The target is a glyoxalase-related protein domain-containing protein from Enterobacterales.

Target sequence: MSHTENNDNLLCTRIEALKLTAVQDSIKQVITGFVVEGQLDITQLKLHAHLLRKKLQAEGTTLKTTHAQELVACKHGFRNWQAAIVGLKP

Starting minibinder, 75 residues: SAEEIVKQFFGGEEFESYSKKIRKKVIKVIELIQKGKIKEAKNVLQEIKKLNPELYEEVLIVFEYLVSKLKKKNQ

Predicted structure:
Amino acid sequence: MSHTENNDNLLCTRIEALKLTAVQDSIKQVITGFVVEGQLDITQLKLHAHLLRKKLQAEGTTLKTTHAQELVACKHGFRNWQAAIVGLKP
Amino acid sequence: SAEEIVKQFFGGEEFESYSKKIRKKVIKVIELIQKGKIKEAKNVLQEIKKLNPELYEEVLIVFEYLVSKLKKKNQ
């Protein structure tokens, strides 16, 4: 079973839970364009969540910081933002 | 350039909606980081916090990323 398929299912499920299905394609397009430099860490996830918020805002969609954080965590296979914080501790 | 970094992280149109004073401070933070003057950059960040706390939080995210990137390059 591919890690990418599992992460895509997790992300889509979270998008639906957050009531963001109307912009699902935009979220996926933006989030897949983010590049991890070196080893993934929480600083990069915070930046990616910020950039996701800015790009959706430019398209007319307001996204809460906490929701953006949940989405970028799910893209990387974490169940939620808190799991990403714990899993990426130095 | 600092202006290019600001455009990358904040967008051109939204950023131009801020006052000239606060735009200069945001650019200054990034310039100081590029020069390795991290303590001075933190001082300007605190000035931004007093003027616009919401923007401060966004600039802080960028600040932490850029500082982290500098530390990795110096390894």

Every structure and every effect on binding described here comes from a computational prediction, not a measurement.

The starting design is the first template, and Q8N leaves its predicted affinity essentially unchanged. Q8, in the binder's first helix, only grazes the target's L51, and the shorter asparagine does the same, so there seems to be little at stake. The template keeps Q8.

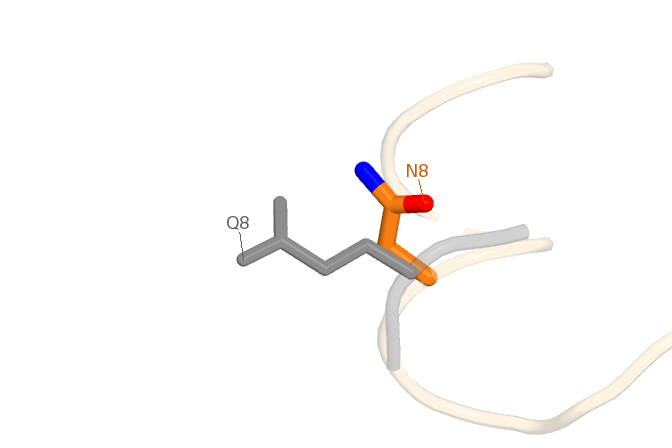
Q8N, with the old side chain in gray and the new one in orange; target residues, blue in close-ups, are too distant to appear here. These views use one predicted model apiece and draw its polar contacts as dashes; only those that persist from model to model count as bonds in the text.

E58H, in helix 5, brings a large predicted loss. The binder's E58 rests against the target's H50 and forms a salt bridge with its K54. With histidine there, the binder cannot be placed reliably, so there are no new contacts to read. Losing the negative charge opposite a lysine is a likely cause, and E58 stays.

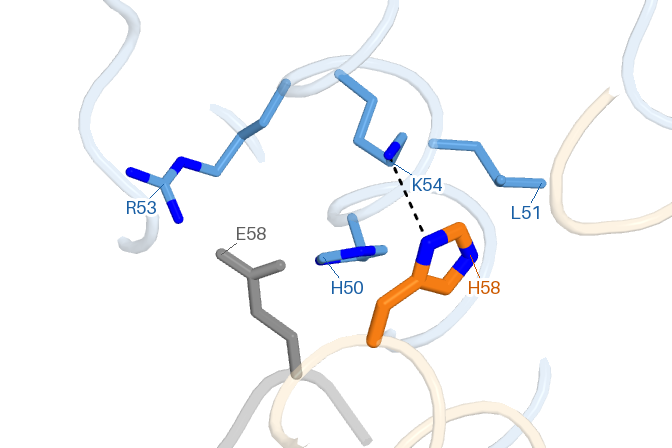
E58H beside the target's H50, L51, R53 and K54.

S68R, further along helix 5, outperforms the template in silico. The serine hardly reaches the target's D41. Arginine forms a salt bridge with it, lies against the target's D41, T43 and Q44, and hydrogen bonds to the backbone of loop residues E37 and Q39. A long side chain tipped with positive charge and hydrogen bond donors appears well matched to this acidic target loop. The mutant becomes the template.

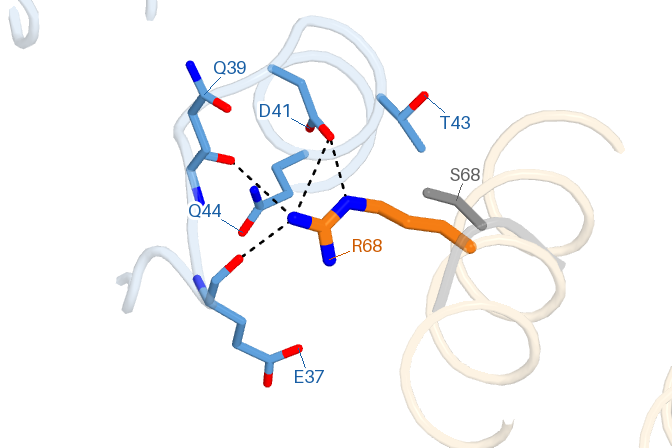
S68R with the target's E37, Q39, D41, T43 and Q44.

With F9I/E64Q, predicted affinity decreases sharply. In helix 1, F9 lies against the target's L47 and L51. Isoleucine keeps the backbone hydrogen bond to the target's H50 but leaves the leucines to lean on that histidine, which the binder's F10 stops contacting. Position 64 in helix 5 only skims the target's T43 and K46 either way. The disturbed hydrophobic packing is the likelier culprit, though neither substitution is tested alone. Both are dropped.

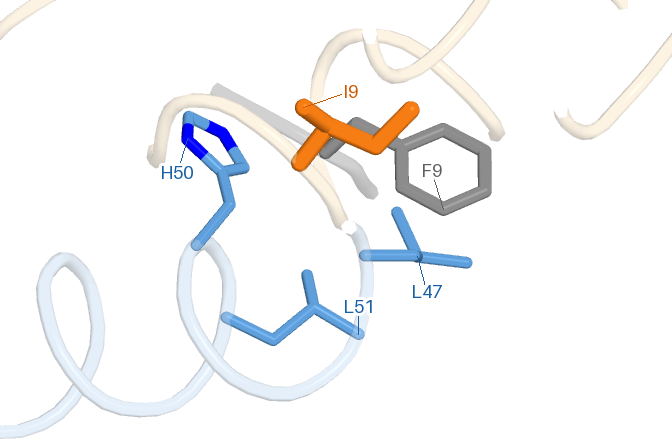
F9I with the target's L47, H50 and L51.

K72R gives a predicted gain. In the current template, K72 near the end of helix 5 has no lasting contact with the target, whereas arginine settles against the target's E37. The modelled contact is packing rather than a salt bridge, so the benefit may come from arginine's reach and broad, flat tip. R72 joins R68 in the template.

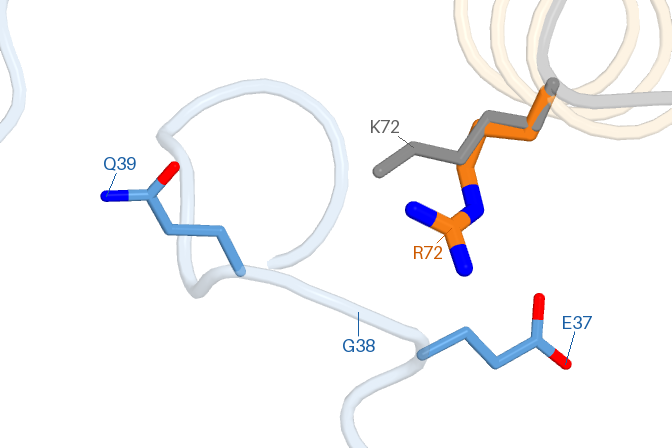
K72R near the target's E37, G38 and Q39.

The F10R mutant underperforms by a wide margin in silico. The ring of F10, in helix 1, sits against the target's H50, while arginine gives up that contact and merely brushes the target's K54. A flexible cation is probably a poor replacement for an aromatic ring on this already basic stretch of the target. F10 is retained.

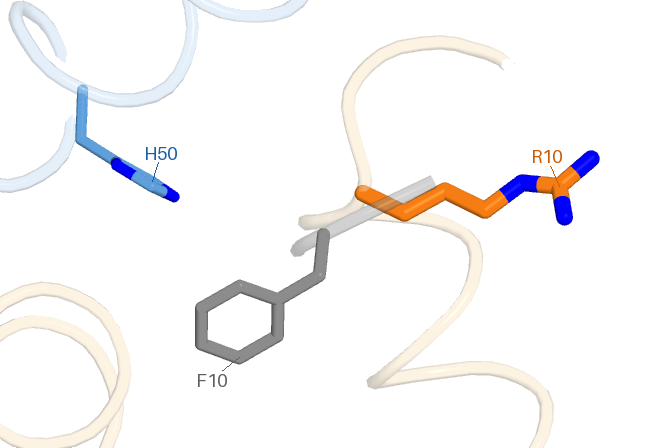
F10R and the target's H50.

Predicted affinity decreases with R68K. Lysine preserves the salt bridge to the target's D41 and the contact with T43, but loses the hydrogen bonds to the loop backbone and the packing against D41 and Q44. Elsewhere, the binder's K69 and R72 gain salt bridges to the target's E37 and Y65 meets the target's Q44, without making up the difference. Charge alone apparently does not replace arginine, so R68 remains.

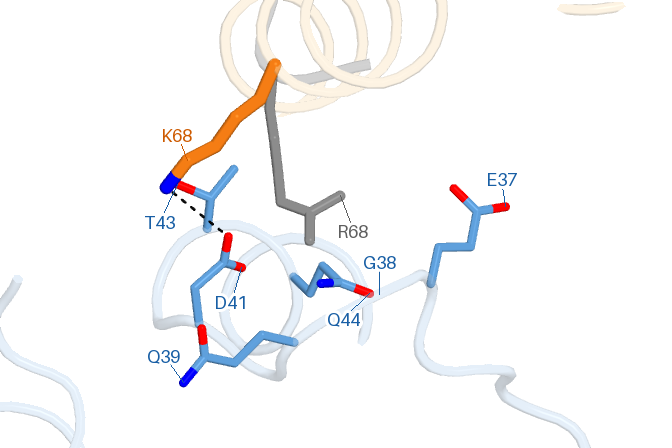
R68K among the target's E37, G38, Q39, D41, T43 and Q44.

Y65Q, also in helix 5, produces a large predicted loss. The tyrosine hydrogen bonds to the target's E37 and presses against its L47, and glutamine keeps only the leucine contact. The binder's F10 also comes off the target's H50, and its I61 off the target's K46, suggesting that the ring helps seat the wider interface. This mutant cannot separate the ring's role from the hydroxyl's, and it is set aside.

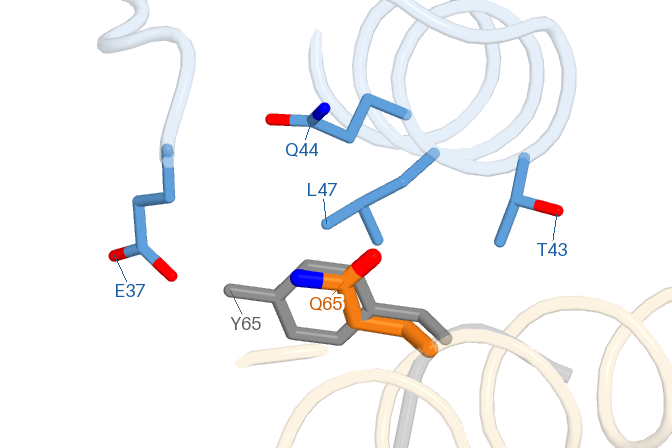
Y65Q with the target's E37, T43, Q44 and L47.

R72L performs about as well as the template in silico. Leucine makes only glancing contact with the target's E37, where arginine was resting, but the binder's K69 picks up a salt bridge to that same glutamate. One change may offset the other. With no clear gain, R72 is kept.

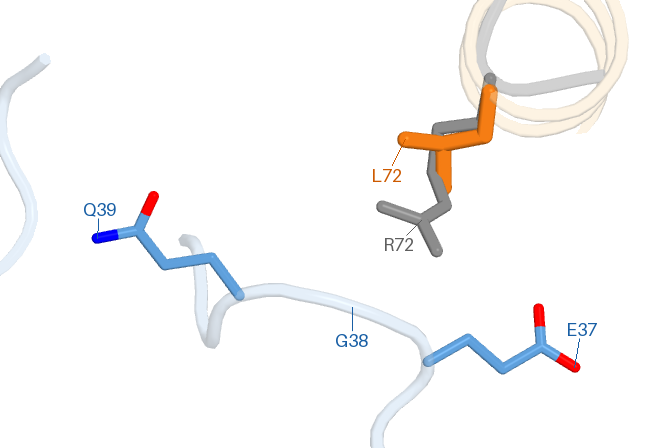
R72L near the target's E37, G38 and Q39.

The double mutant E58S/R68H shows a steep predicted loss. It removes the glutamate that, in this template, pairs with the target's R53 and K54, along with the arginine that holds the loop around the target's D41. No reliable bound arrangement emerges. Other substitutions at each position have already fared poorly, so both could contribute, and neither is carried forward.

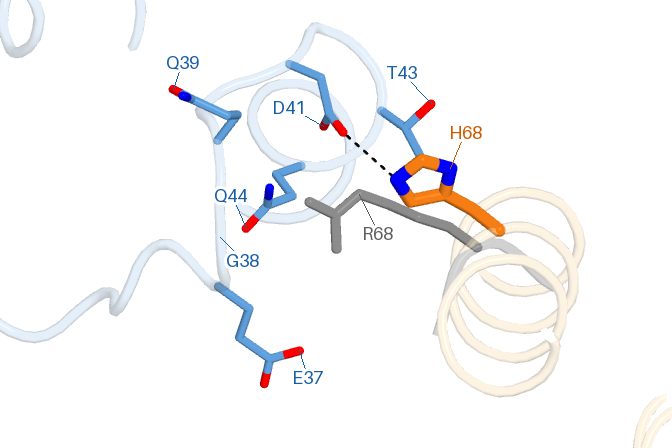
R68H with the target's E37, G38, Q39, D41, T43 and Q44.

F9Y/R68S underperforms the template in silico. Y9 reproduces the phenylalanine's contacts with the target's L47, H50 and L51. S68 hydrogen bonds to the target's D41 and touches T43, but no longer reaches the loop backbone. The binder's Y65, K69 and R72 gain contacts, while its F10 leaves the target's H50 and its E58 loses the bridge to R53. The missing arginine is a plausible cause, although Y9 cannot be cleared. The template stands.

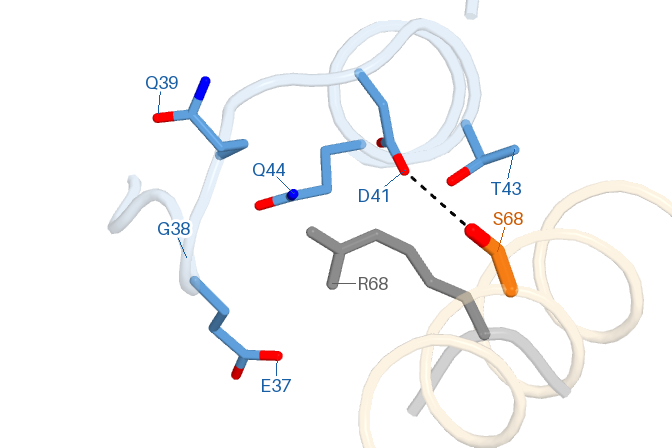
R68S beside the target's E37, G38, Q39, D41, T43 and Q44.

Predicted affinity increases with Y65F/K69R. Without its hydroxyl, residue 65 gives up the hydrogen bond to the target's E37, and the ring now nestles against E37 and Q44 as well as L47. One turn along helix 5, R69 forms a salt bridge with the target's E37, which K69 only grazed. Removing the hydroxyl may free the glutamate to pair with arginine, but the gain belongs to the two substitutions together. Both enter the template.

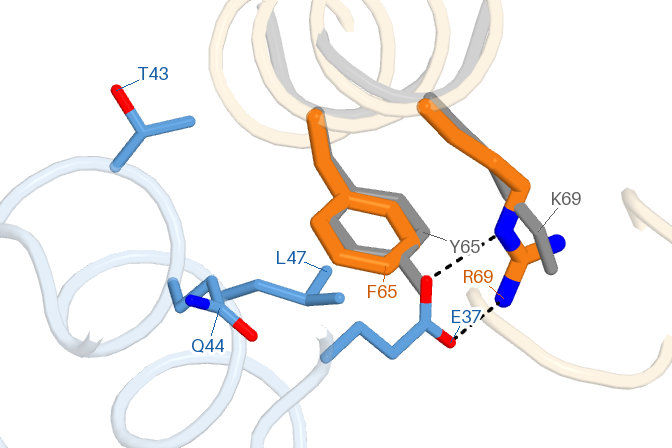
Y65F/K69R with the target's E37, T43, Q44 and L47.

For F65Y/R68K, the result is a large predicted loss. Tyrosine recovers its hydrogen bond to the target's E37 and lies along T43, Q44 and L47, while the binder's R72 switches from packing against E37 to a salt bridge with it. Lysine again keeps the bridge to the target's D41 and loses the backbone hydrogen bonds. That echoes R68K alone, and the tyrosine may add to the cost. F65 and R68 stay.

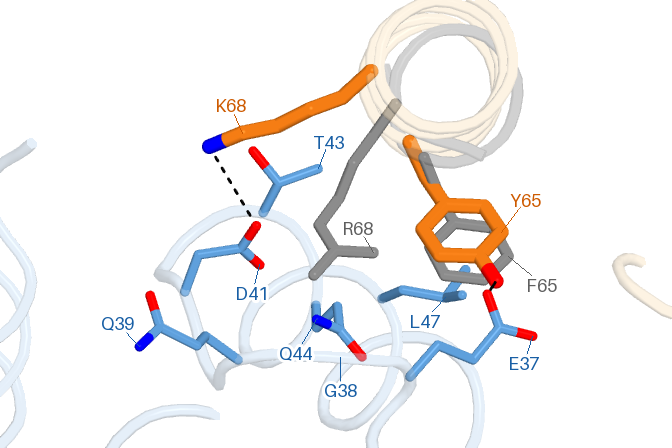
F65Y/R68K among target residues including E37, Q39, D41, T43, Q44 and L47.

K28R makes no appreciable difference to predicted affinity. This position lies in helix 3, where neither lysine nor arginine holds a consistent contact with the target, and the swap preserves the charge. The template keeps K28.

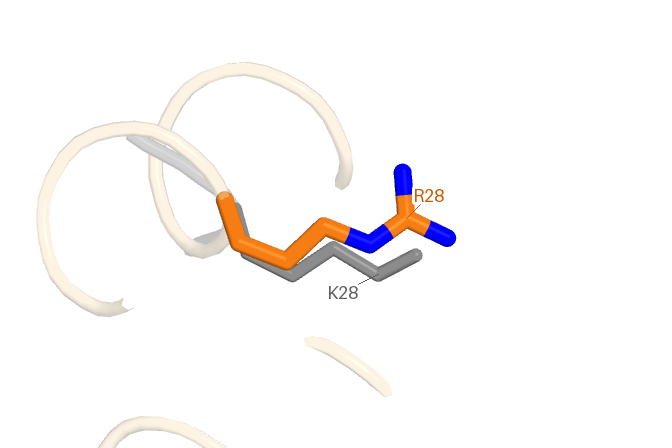
K28R, with no target residue near enough to be drawn.

E14R, in helix 2, decreases predicted affinity substantially. The glutamate forms a salt bridge with the target's K54, and arginine puts a positive charge next to that lysine, presumably turning attraction into repulsion. The binder's E58 also loses its bridge to the target's R53, and R72 its contact with the target's E37. The substitution is discarded.

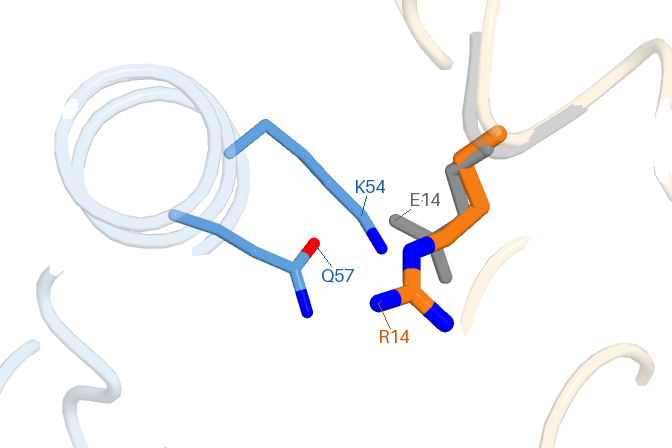
E14R with the target's K54 and Q57.

A large predicted loss follows R69M. Methionine is long but uncharged, and the salt bridge to the target's E37 dwindles to a faint touch. The binder's F65 and R72 lose their packing against E37 too, which suggests that R69 holds the glutamate where its neighbours can reach it. R69 remains in the template.

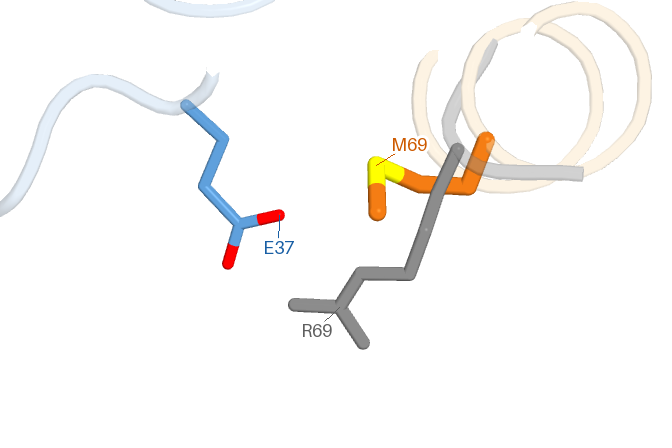
R69M and the target's E37.

E58D/R68S strongly underperforms in silico. Although shorter, D58 retains the contact with the target's H50 and the salt bridges to R53 and K54. S68 scarcely reaches the target's D41 and T43, and the binder's F65 and R72 both come off the target's E37, with F65 now touching T43. The contacts point toward position 68, but a cost from aspartate cannot be excluded. Neither substitution is adopted.

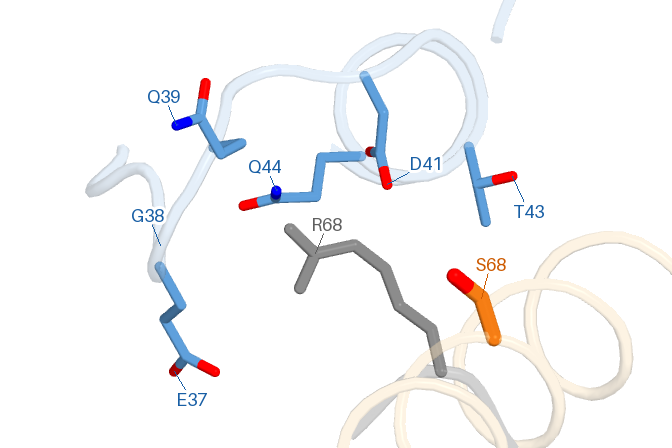
R68S with the target's E37, G38, Q39, D41, T43 and Q44.

With F65R, predicted affinity decreases steeply. The phenylalanine fits against the target's E37, Q44 and L47, whereas the arginine mutant has no dependable placement from which to read contacts. Together with Y65Q, this suggests that the site favors an aromatic ring over a flexible polar chain. F65 is kept.

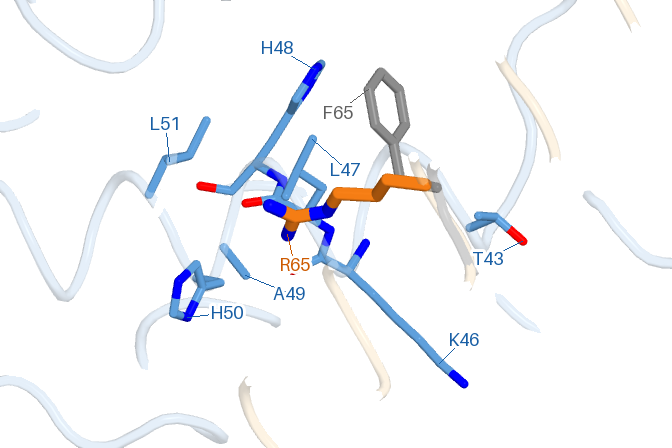
F65R laid onto the template's pose, with target residues including T43, K46, L47 and H50.

The best design is therefore Y65F/S68R/K69R/K72R. It far outperforms the starting design in silico, and its interface is predicted with confidence.

Final sequence: SAEEIVKQFFGGEEFESYSKKIRKKVIKVIELIQKGKIKEAKNVLQEIKKLNPELYEEVLIVFEFLVRRLKRKNQ

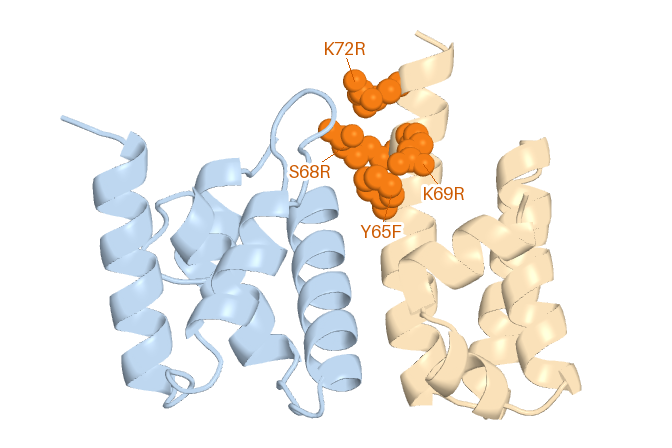
The final complex, with the target in pale blue, the binder in pale orange and the side chains that differ from the start as orange spheres.

The predictions favor a binder that matches three neighbouring patches on this target. The acidic loop from E37 to D41 calls for arginines on the binder's helix 5. R68 pairs with the target's D41 and hydrogen bonds to the loop backbone, a combination that lysine and serine do not reproduce. R69 supplies a salt bridge to the target's E37. Binder position 72 is more forgiving: arginine improves on lysine, but leucine does about as well as arginine.

The target's helical surface around L47, H50 and L51 favors aromatic and hydrophobic partners, provided by the binder's F9, F10 and F65 along with I61, which is never varied. Phenylalanine at 65 is favored in combination with R69. Next to this surface, the target's basic R53 and K54 call for acidic side chains, with the binder's E58 reaching both and E14 pairing with K54.

The changes to avoid, by these predictions, are removing or reversing those negative charges, replacing the interface rings with flexible polar side chains, and giving up arginine at 68 or 69. Conservative swaps at binder positions with little or no target contact, such as 8 and 28, offer no predicted gain.